The target is a bacterial response regulator, or possibly a single domain of one.

Target sequence: MLIVDDNADAAEMMAMLLSSYGHQVQTAGDAESTLRIANEFVPDVILLDIGLLGTDGHTVARILRRDPRFLGTILIALTGYGSARDRERSLESGFDHHVVKPAQIDQLLALIGTPDE

Starting minibinder sequence: DEEEEEEISSSVAQAAIIFAYFMLRLNKSGKIKISEKVEKKLEKLIEKASKKKANSDLIEDLMDLAEELASLPGEEPEAEFFKKVSRMLEKQQ

Co-folded model of the target and the binder:
Amino acid sequence: MLIVDDNADAAEMMAMLLSSYGHQVQTAGDAESTLRIANEFVPDVILLDIGLLGTDGHTVARILRRDPRFLGTILIALTGYGSARDRERSLESGFDHHVVKPAQIDQLLALIGTPDE
Amino acid sequence: DEEEEEEISSSVAQAAIIFAYFMLRLNKSGKIKISEKVEKKLEKLIEKASKKKANSDLIEDLMDLAEELASLPGEEPEAEFFKKVSRMLEKQQ
Repeated sequence: MLIVDDNADAAEMMAMLLSSYGHQVQTAGDAESTLRIANEFVPDVILLDIGLLGTDGHTVARILRRDPRFLGTILIALTGYGSARDRERSLESGFDHHVVKPAQIDQLLALIGTPDE
Repeated sequence: DEEEEEEISSSVAQAAIIFAYFMLRLNKSGKIKISEKVEKKLEKLIEKASKKKANSDLIEDLMDLAEELASLPGEEPEAEFFKKVSRMLEKQQ
């Protein structure tokens, strides 16, 4: 799976936690590196912290949804904004889930699913 | 502005939850050893942070716990995790 957050420390903290549950986790700090890394190994789940990426996060989701390789990829938006309009924007951009920070870890794990053995 | 400050506050609360969950998992797996008192403090930190009201009390509690845990003998990943928490909190100030 891939974690996207422009704060490298935040990305690595989430990655360390999720790795402790058995996930194989990579991180990306911006839209360009997200697209590059996703193209290289085609993650099954992408967790995007869009509160700090803003429009770039929505653009990444739209680009990924146009590529048939990522049709099965679960896109999770993570943000501090939980209004109905914010949720609608996430769904329109191609996110499968819109999660408001602070996210419950058991909720995130349920959305991510179980790691492959 | 106020929306940006709410985004930062929710990010701090998220970091507190991640920190506490990670410490509790390391203790359960035996990679670190923490007291029952510290376990309860970590569980309370999760509960406080889950209310989406990061404030100076939450930040102070997180820093106090991070300092207590930084003195524990542990693996390199644990020490590096504490540094990340500290850097995140400094950026919020």

All structures and binding outcomes described here come from computer prediction, not from experiment.

Round 1 applies S50D to the binder's second helix, and the predicted effect is neutral. Like serine, aspartate hydrogen-bonds to the target's Gln104, and it adds some packing there, while binder Glu3 loses a hydrogen bond to the backbone of target Tyr81. The starting design remains the best design so far.

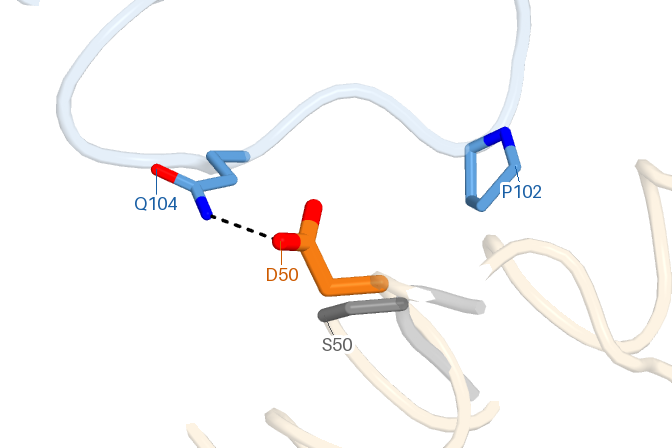
S50D near target Pro102 and Gln104, with the old side chain in gray, the new one in orange and target residues in blue. Here and below, any dashes link polar atoms that lie close in one sampled model; only those that persist from model to model count as bonds in the text.

Round 2, F22Y+A49V, leaves predicted binding about where it was. Tyr22, in the first helix, keeps phenylalanine's contacts with target Met16 and Leu17 and also reaches Ser20. Val49 rests against target Pro102, which alanine only grazed. The extra contact brings no net benefit, and neither edit is kept.

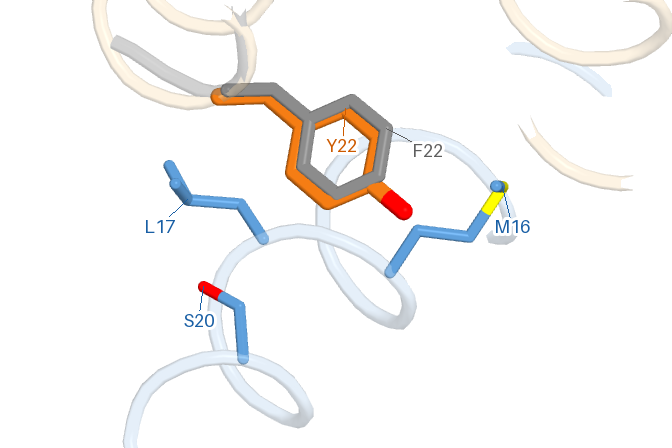
F22Y beside target Met16, Leu17 and Ser20.

In round 3, V85Y+M88L in the fourth helix gives no appreciable predicted change. Tyr85 lies against target Met13 as valine did, while Leu88 retains methionine's contact with target Ala10 but not with Met13. The patch seems to tolerate different hydrophobic shapes. The starting design stays.

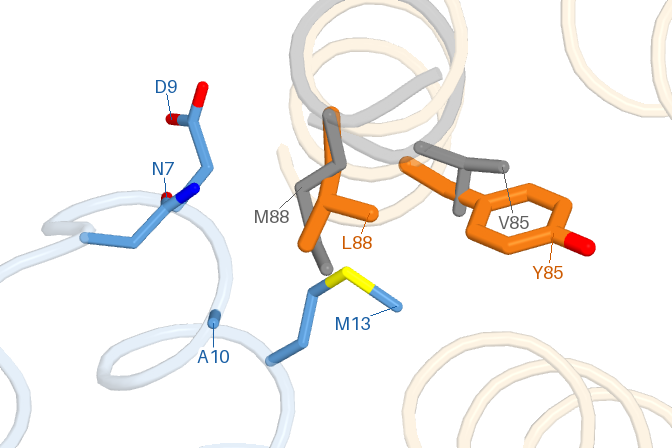
V85Y and M88L with target Asn7, Asp9, Ala10 and Met13.

Round 4 makes the edit F81M, which is predicted to stabilize the complex. Both side chains touch target Met13 and Met16, but now binder Ala15 also meets Met13 and binder Lys84 meets Met16. A flexible methionine may let the helices settle closer than a rigid ring does. This becomes the best design so far.

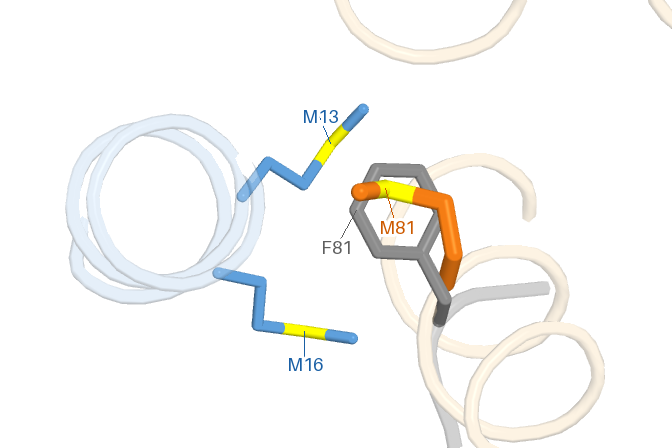
F81M against target Met13 and Met16.

With I18V+R25E+E80K in round 5, the calculation shows no real preference. Val18 covers target Met13, Met14 and Leu17, as isoleucine did. Glu25 gives up arginine's hydrogen bonds to target Ser20 but still touches target Tyr21, and position 80 contacts target Met16 with either charge. None of these edits is carried forward.

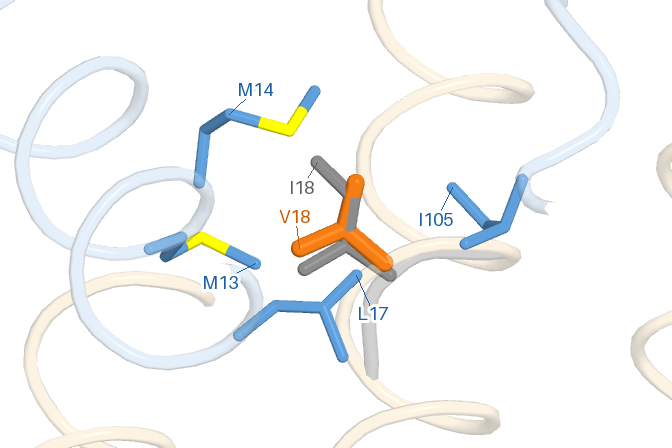
I18V among target Met13, Met14, Leu17 and Ile105.

Round 6 tries M81K, and the result is expected to be a weaker binder. Lysine reaches target Met16 but loses Met13. Binder Lys84 also slips off both methionines, and binder Arg87 stops packing against target Asp9. A charged tip is probably a poor match for this greasy patch, so Met81 stays.

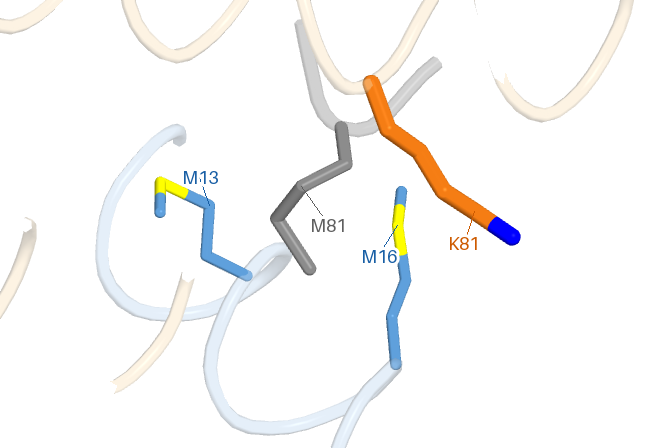
M81K beside target Met13 and Met16.

I17R, in round 7, is disfavored by the calculation. Isoleucine in the first helix lies against target Pro102 and Ile105. Arginine keeps Pro102 and hydrogen-bonds to the backbone of target Ala103, but leaves Ile105, and hydrogen bonds from binder Arg25 and Ser50 disappear. The new polar bond apparently cannot replace the hydrophobic fit, and Ile17 is retained.

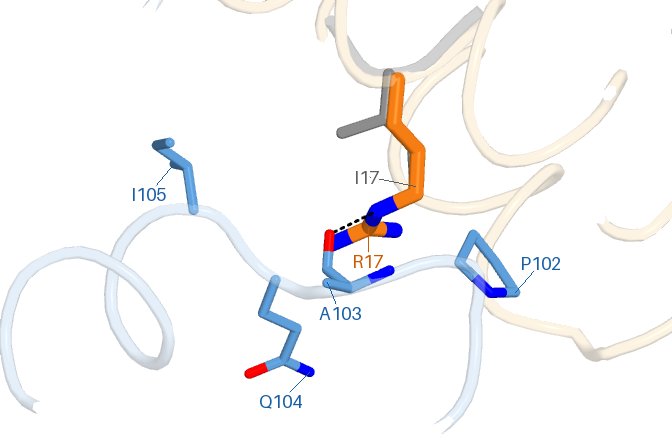
I17R near target Pro102, Ala103, Gln104 and Ile105.

For round 8 the edit is S50G, with essentially no predicted effect. Glycine cannot make serine's hydrogen bond to target Gln104 and only brushes that residue and Pro102. The bond therefore seems to contribute little. The round 4 design is still the best design so far.

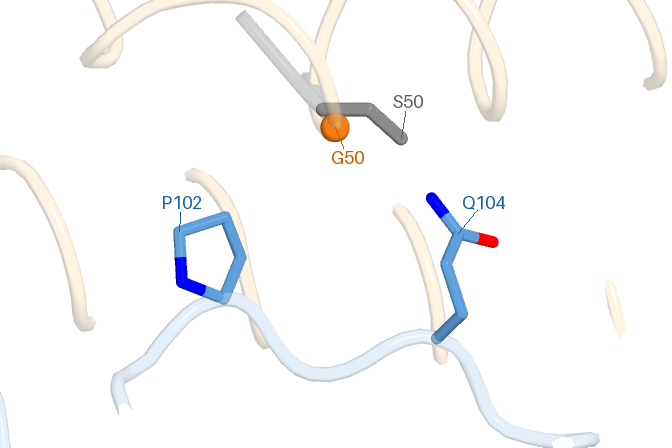
S50G near target Pro102 and Gln104.

Round 9 combines S10A+S29K+M88F for a predicted gain. Binder Ala10 sits against target Lys101 as serine did. Lys29 hydrogen-bonds to the backbone of target Ser20, where serine had no stable contact. Phe88 touches target Asn7 and Ala10, whereas methionine in the best design so far touched Asp9 and Ala10. Meanwhile binder Lys84 loses its salt bridge to target Glu12. Better helix propensity at position 10, the new bond or the broad ring could each help, but their shares cannot be separated. All three edits are carried forward.

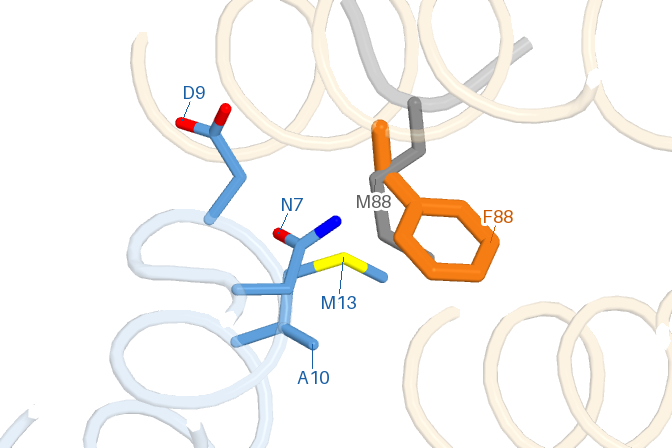
M88F with target Asn7, Asp9, Ala10 and Met13.

In round 10, I18V+P77D is favored by the calculation. Val18 keeps isoleucine's contacts with target Met13, Met14 and Leu17, and Asp77, like proline, hardly reaches target Met16. Elsewhere, binder Gln14 gains contact with Met14, and binder Glu80 with Met16. The smaller valine may allow closer seating, or replacing proline may adjust the fourth helix. I18V was part of a neutral set in round 5, so it cannot be credited alone. The pair joins the best design so far.

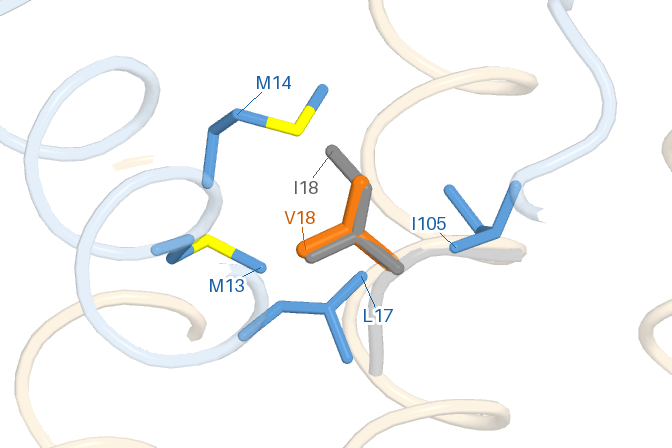
I18V surrounded by target Met13, Met14, Leu17 and Ile105.

Round 11 brings Y21H, and predicted binding holds steady. Histidine lies against target Leu17 and Ile105 just as the binder's tyrosine does, suggesting that a smaller, more polar ring suffices here. The edit is not adopted.

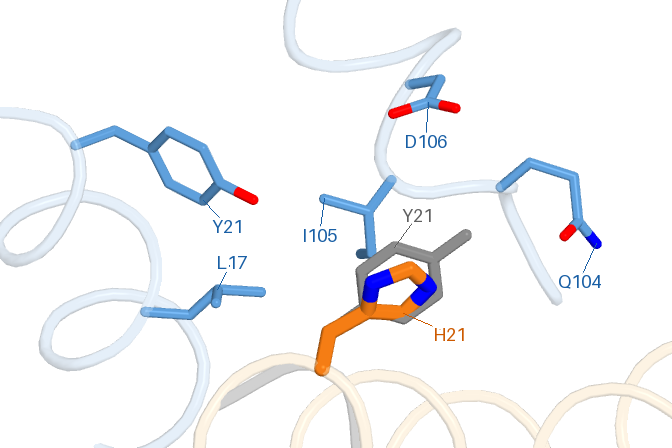
Binder edit Y21H near target Leu17, Tyr21, Gln104 and Ile105.

E80K+Q92H, in round 12, is predicted neither to stabilize nor to destabilize the complex. Lys80 touches target Met16 as glutamate did, probably through the carbon chain that both possess. His92, like glutamine, only skims target Asn7. Both edits are set aside.

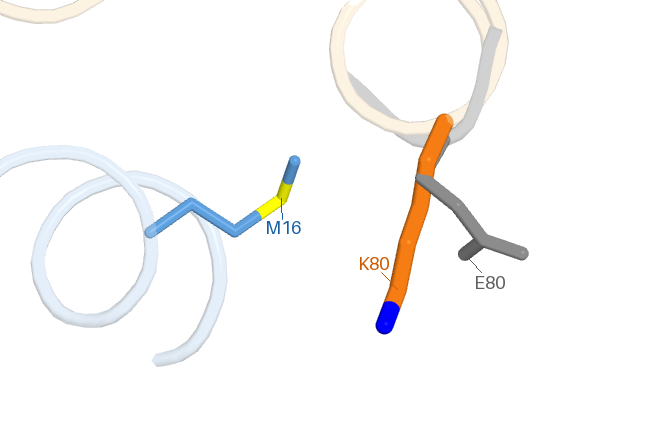
E80K beside target Met16.

Round 13 places P73Q in a binder loop, and the predicted effect is negligible. Neither proline nor glutamine makes lasting contact with the target, so Pro73 remains.

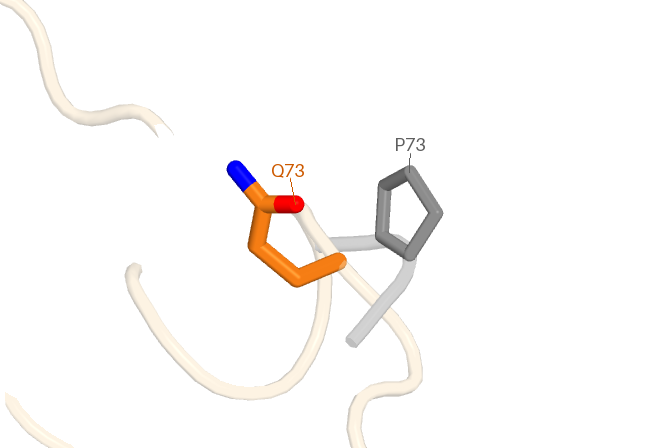
P73Q, with no target residue close enough to be drawn.

Round 14 pairs Y21H+E80K, and the calculation rates it level with the best design so far. His21 preserves the contacts with target Leu17 and Ile105, and Lys80 the one with Met16, although binder Glu7 moves off target Leu52. As in rounds 11 and 12, the edits are tolerated but not kept.

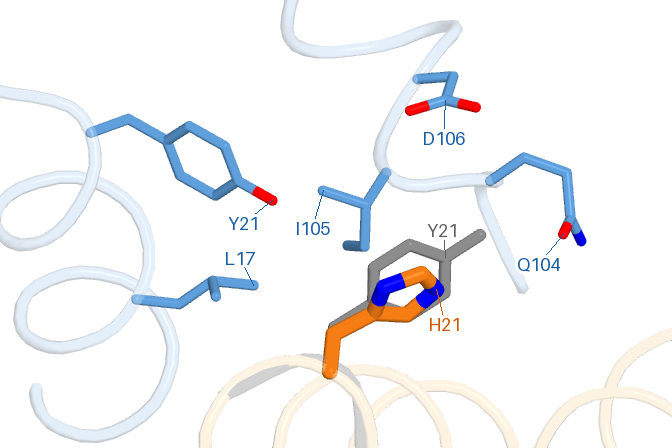
Binder edit Y21H with target Leu17, Tyr21, Ile105 and Asp106.

In round 15, S11Y+A13V is predicted to destabilize the complex. Ser11 hydrogen-bonds to target Lys101, whereas tyrosine bonds to target Asp5 and presses against Asp5, Ala10, Asp49 and Leu52. Val13 stays on target Pro102, but binder Gln14 loses Met14 and binder Ser50 loses its bond to Gln104. The added bulk may prop the first helix away, or the Lys101 bond may be missed. Both edits are dropped.

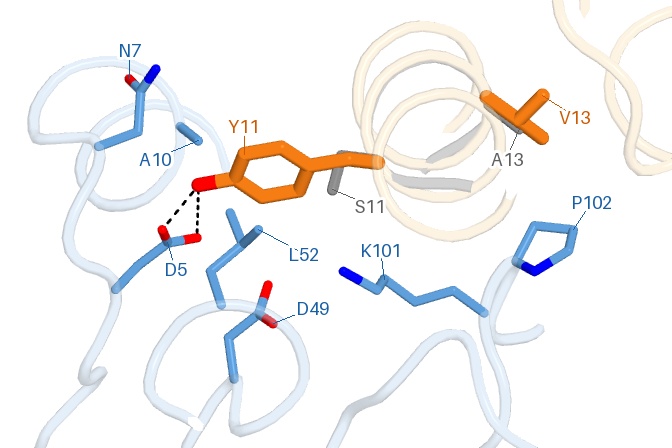
S11Y and A13V near target Asp5, Asp49, Leu52, Lys101 and Pro102.

Round 16, A13Y+V18Y, produces a large predicted loss. The tyrosines touch the same target residues as their predecessors: Pro102 for position 13, and Met13, Met14 and Leu17 for position 18. Yet binder Ile17 leaves target Ile105 and binder Gln14 leaves Met14, while new hydrogen bonds form from binder Tyr21 and Lys52. One or both rings are probably too large and displace the helix. Ala13 and Val18 stay.

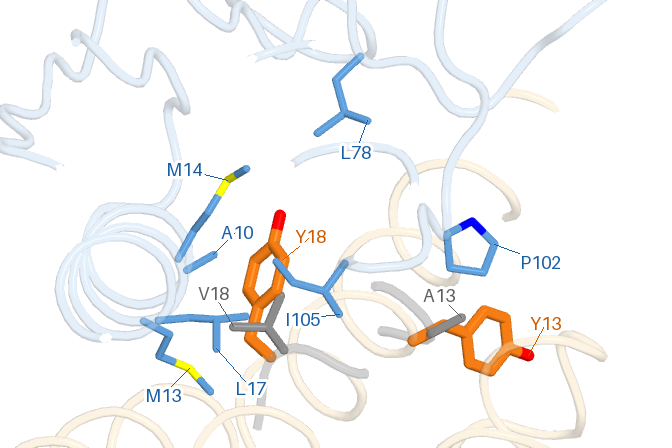
A13Y and V18Y among target Met13, Met14, Leu17, Pro102 and Ile105.

With R25E+M81F+V85I in round 17, predicted binding is about unchanged. Glu25 again loses target Ser20 while keeping target Tyr21. Phe81 contacts target Met13 and Met16 as methionine did, and Ile85 takes valine's place on Met13. Undoing the round 4 edit costs nothing overall in this company, so methionine's advantage may depend on its neighbors. The best design so far is unchanged.

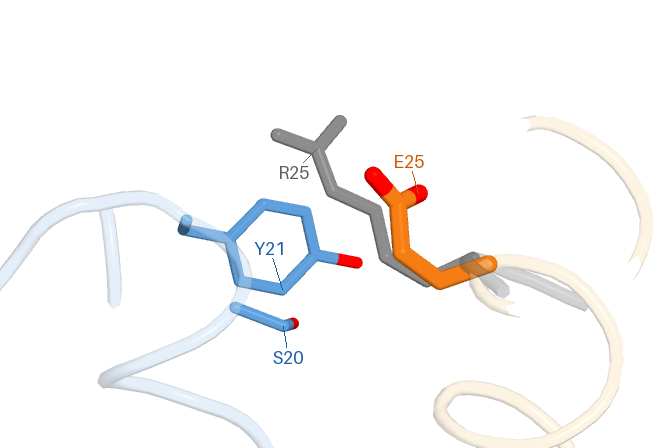
R25E beside target Ser20 and Tyr21.

Round 18 introduces A10I+Q14H, and the predicted effect is negative. Ile10 still touches target Lys101. Gln14 spans target Met14, Lys101, Pro102 and Ala103 and hydrogen-bonds to the Ala103 backbone, but histidine keeps only Lys101. Binder Glu7 also loses its bond to the backbone of target Gly80. Losing glutamine's reach is a plausible cause, though crowding by isoleucine may contribute. Neither edit is kept.

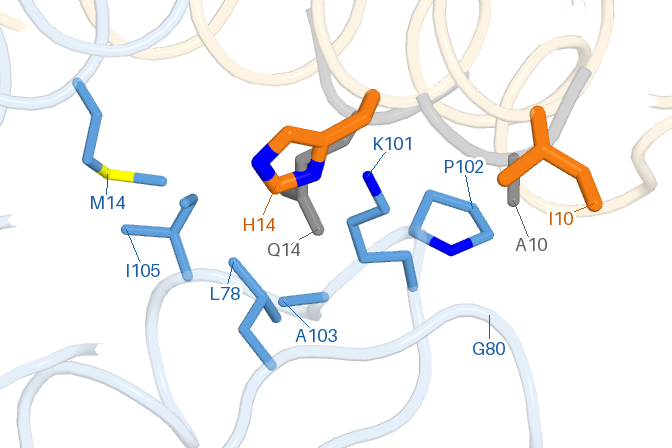
A10I and Q14H near target Met14, Gly80, Lys101, Pro102 and Ala103.

The best design overall is the one from round 10, carrying S10A+I18V+S29K+P77D+F81M+M88F. It is expected to be a much stronger binder than the starting design, and its interface is predicted with confidence.

Final sequence: DEEEEEEISASVAQAAIVFAYFMLRLNKKGKIKISEKVEKKLEKLIEKASKKKANSDLIEDLMDLAEELASLPGEEDEAEMFKKVSRFLEKQQ

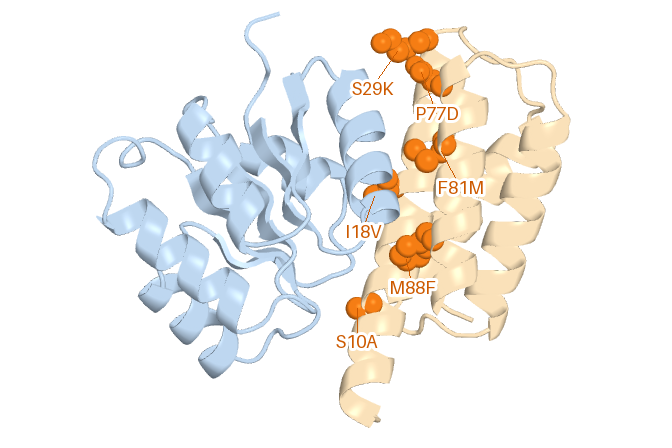
The final complex, with the target in pale blue, the binder in pale orange and side chains that differ from the start as orange spheres.

Against this target, the predictions favor a close hydrophobic fit over Met13, Met14, Met16, Leu17, Pro102 and Ile105. On the binder's first helix, that means an aliphatic Ile17, valine or isoleucine at 18, a small Ala13 and rings at 21 and 22. On the fourth helix, they favor a nonpolar residue at 81, with methionine ahead in the direct comparison, supported by hydrophobic side chains at 85 and 88.

The favored design also keeps polar anchors. Binder Glu7 and Ser11 engage target Lys101, binder Gln14 bonds to the backbone of target Ala103, and binder Arg87 pairs with target Asp9, though none was tested alone. Binder positions 25, 50, 73, 80 and 92 appear permissive. The calculation disfavors a positive charge at 17 or 81, and combinations that add bulk at 10, 11, 13 or 18 or replace Gln14, even when new hydrogen bonds appear.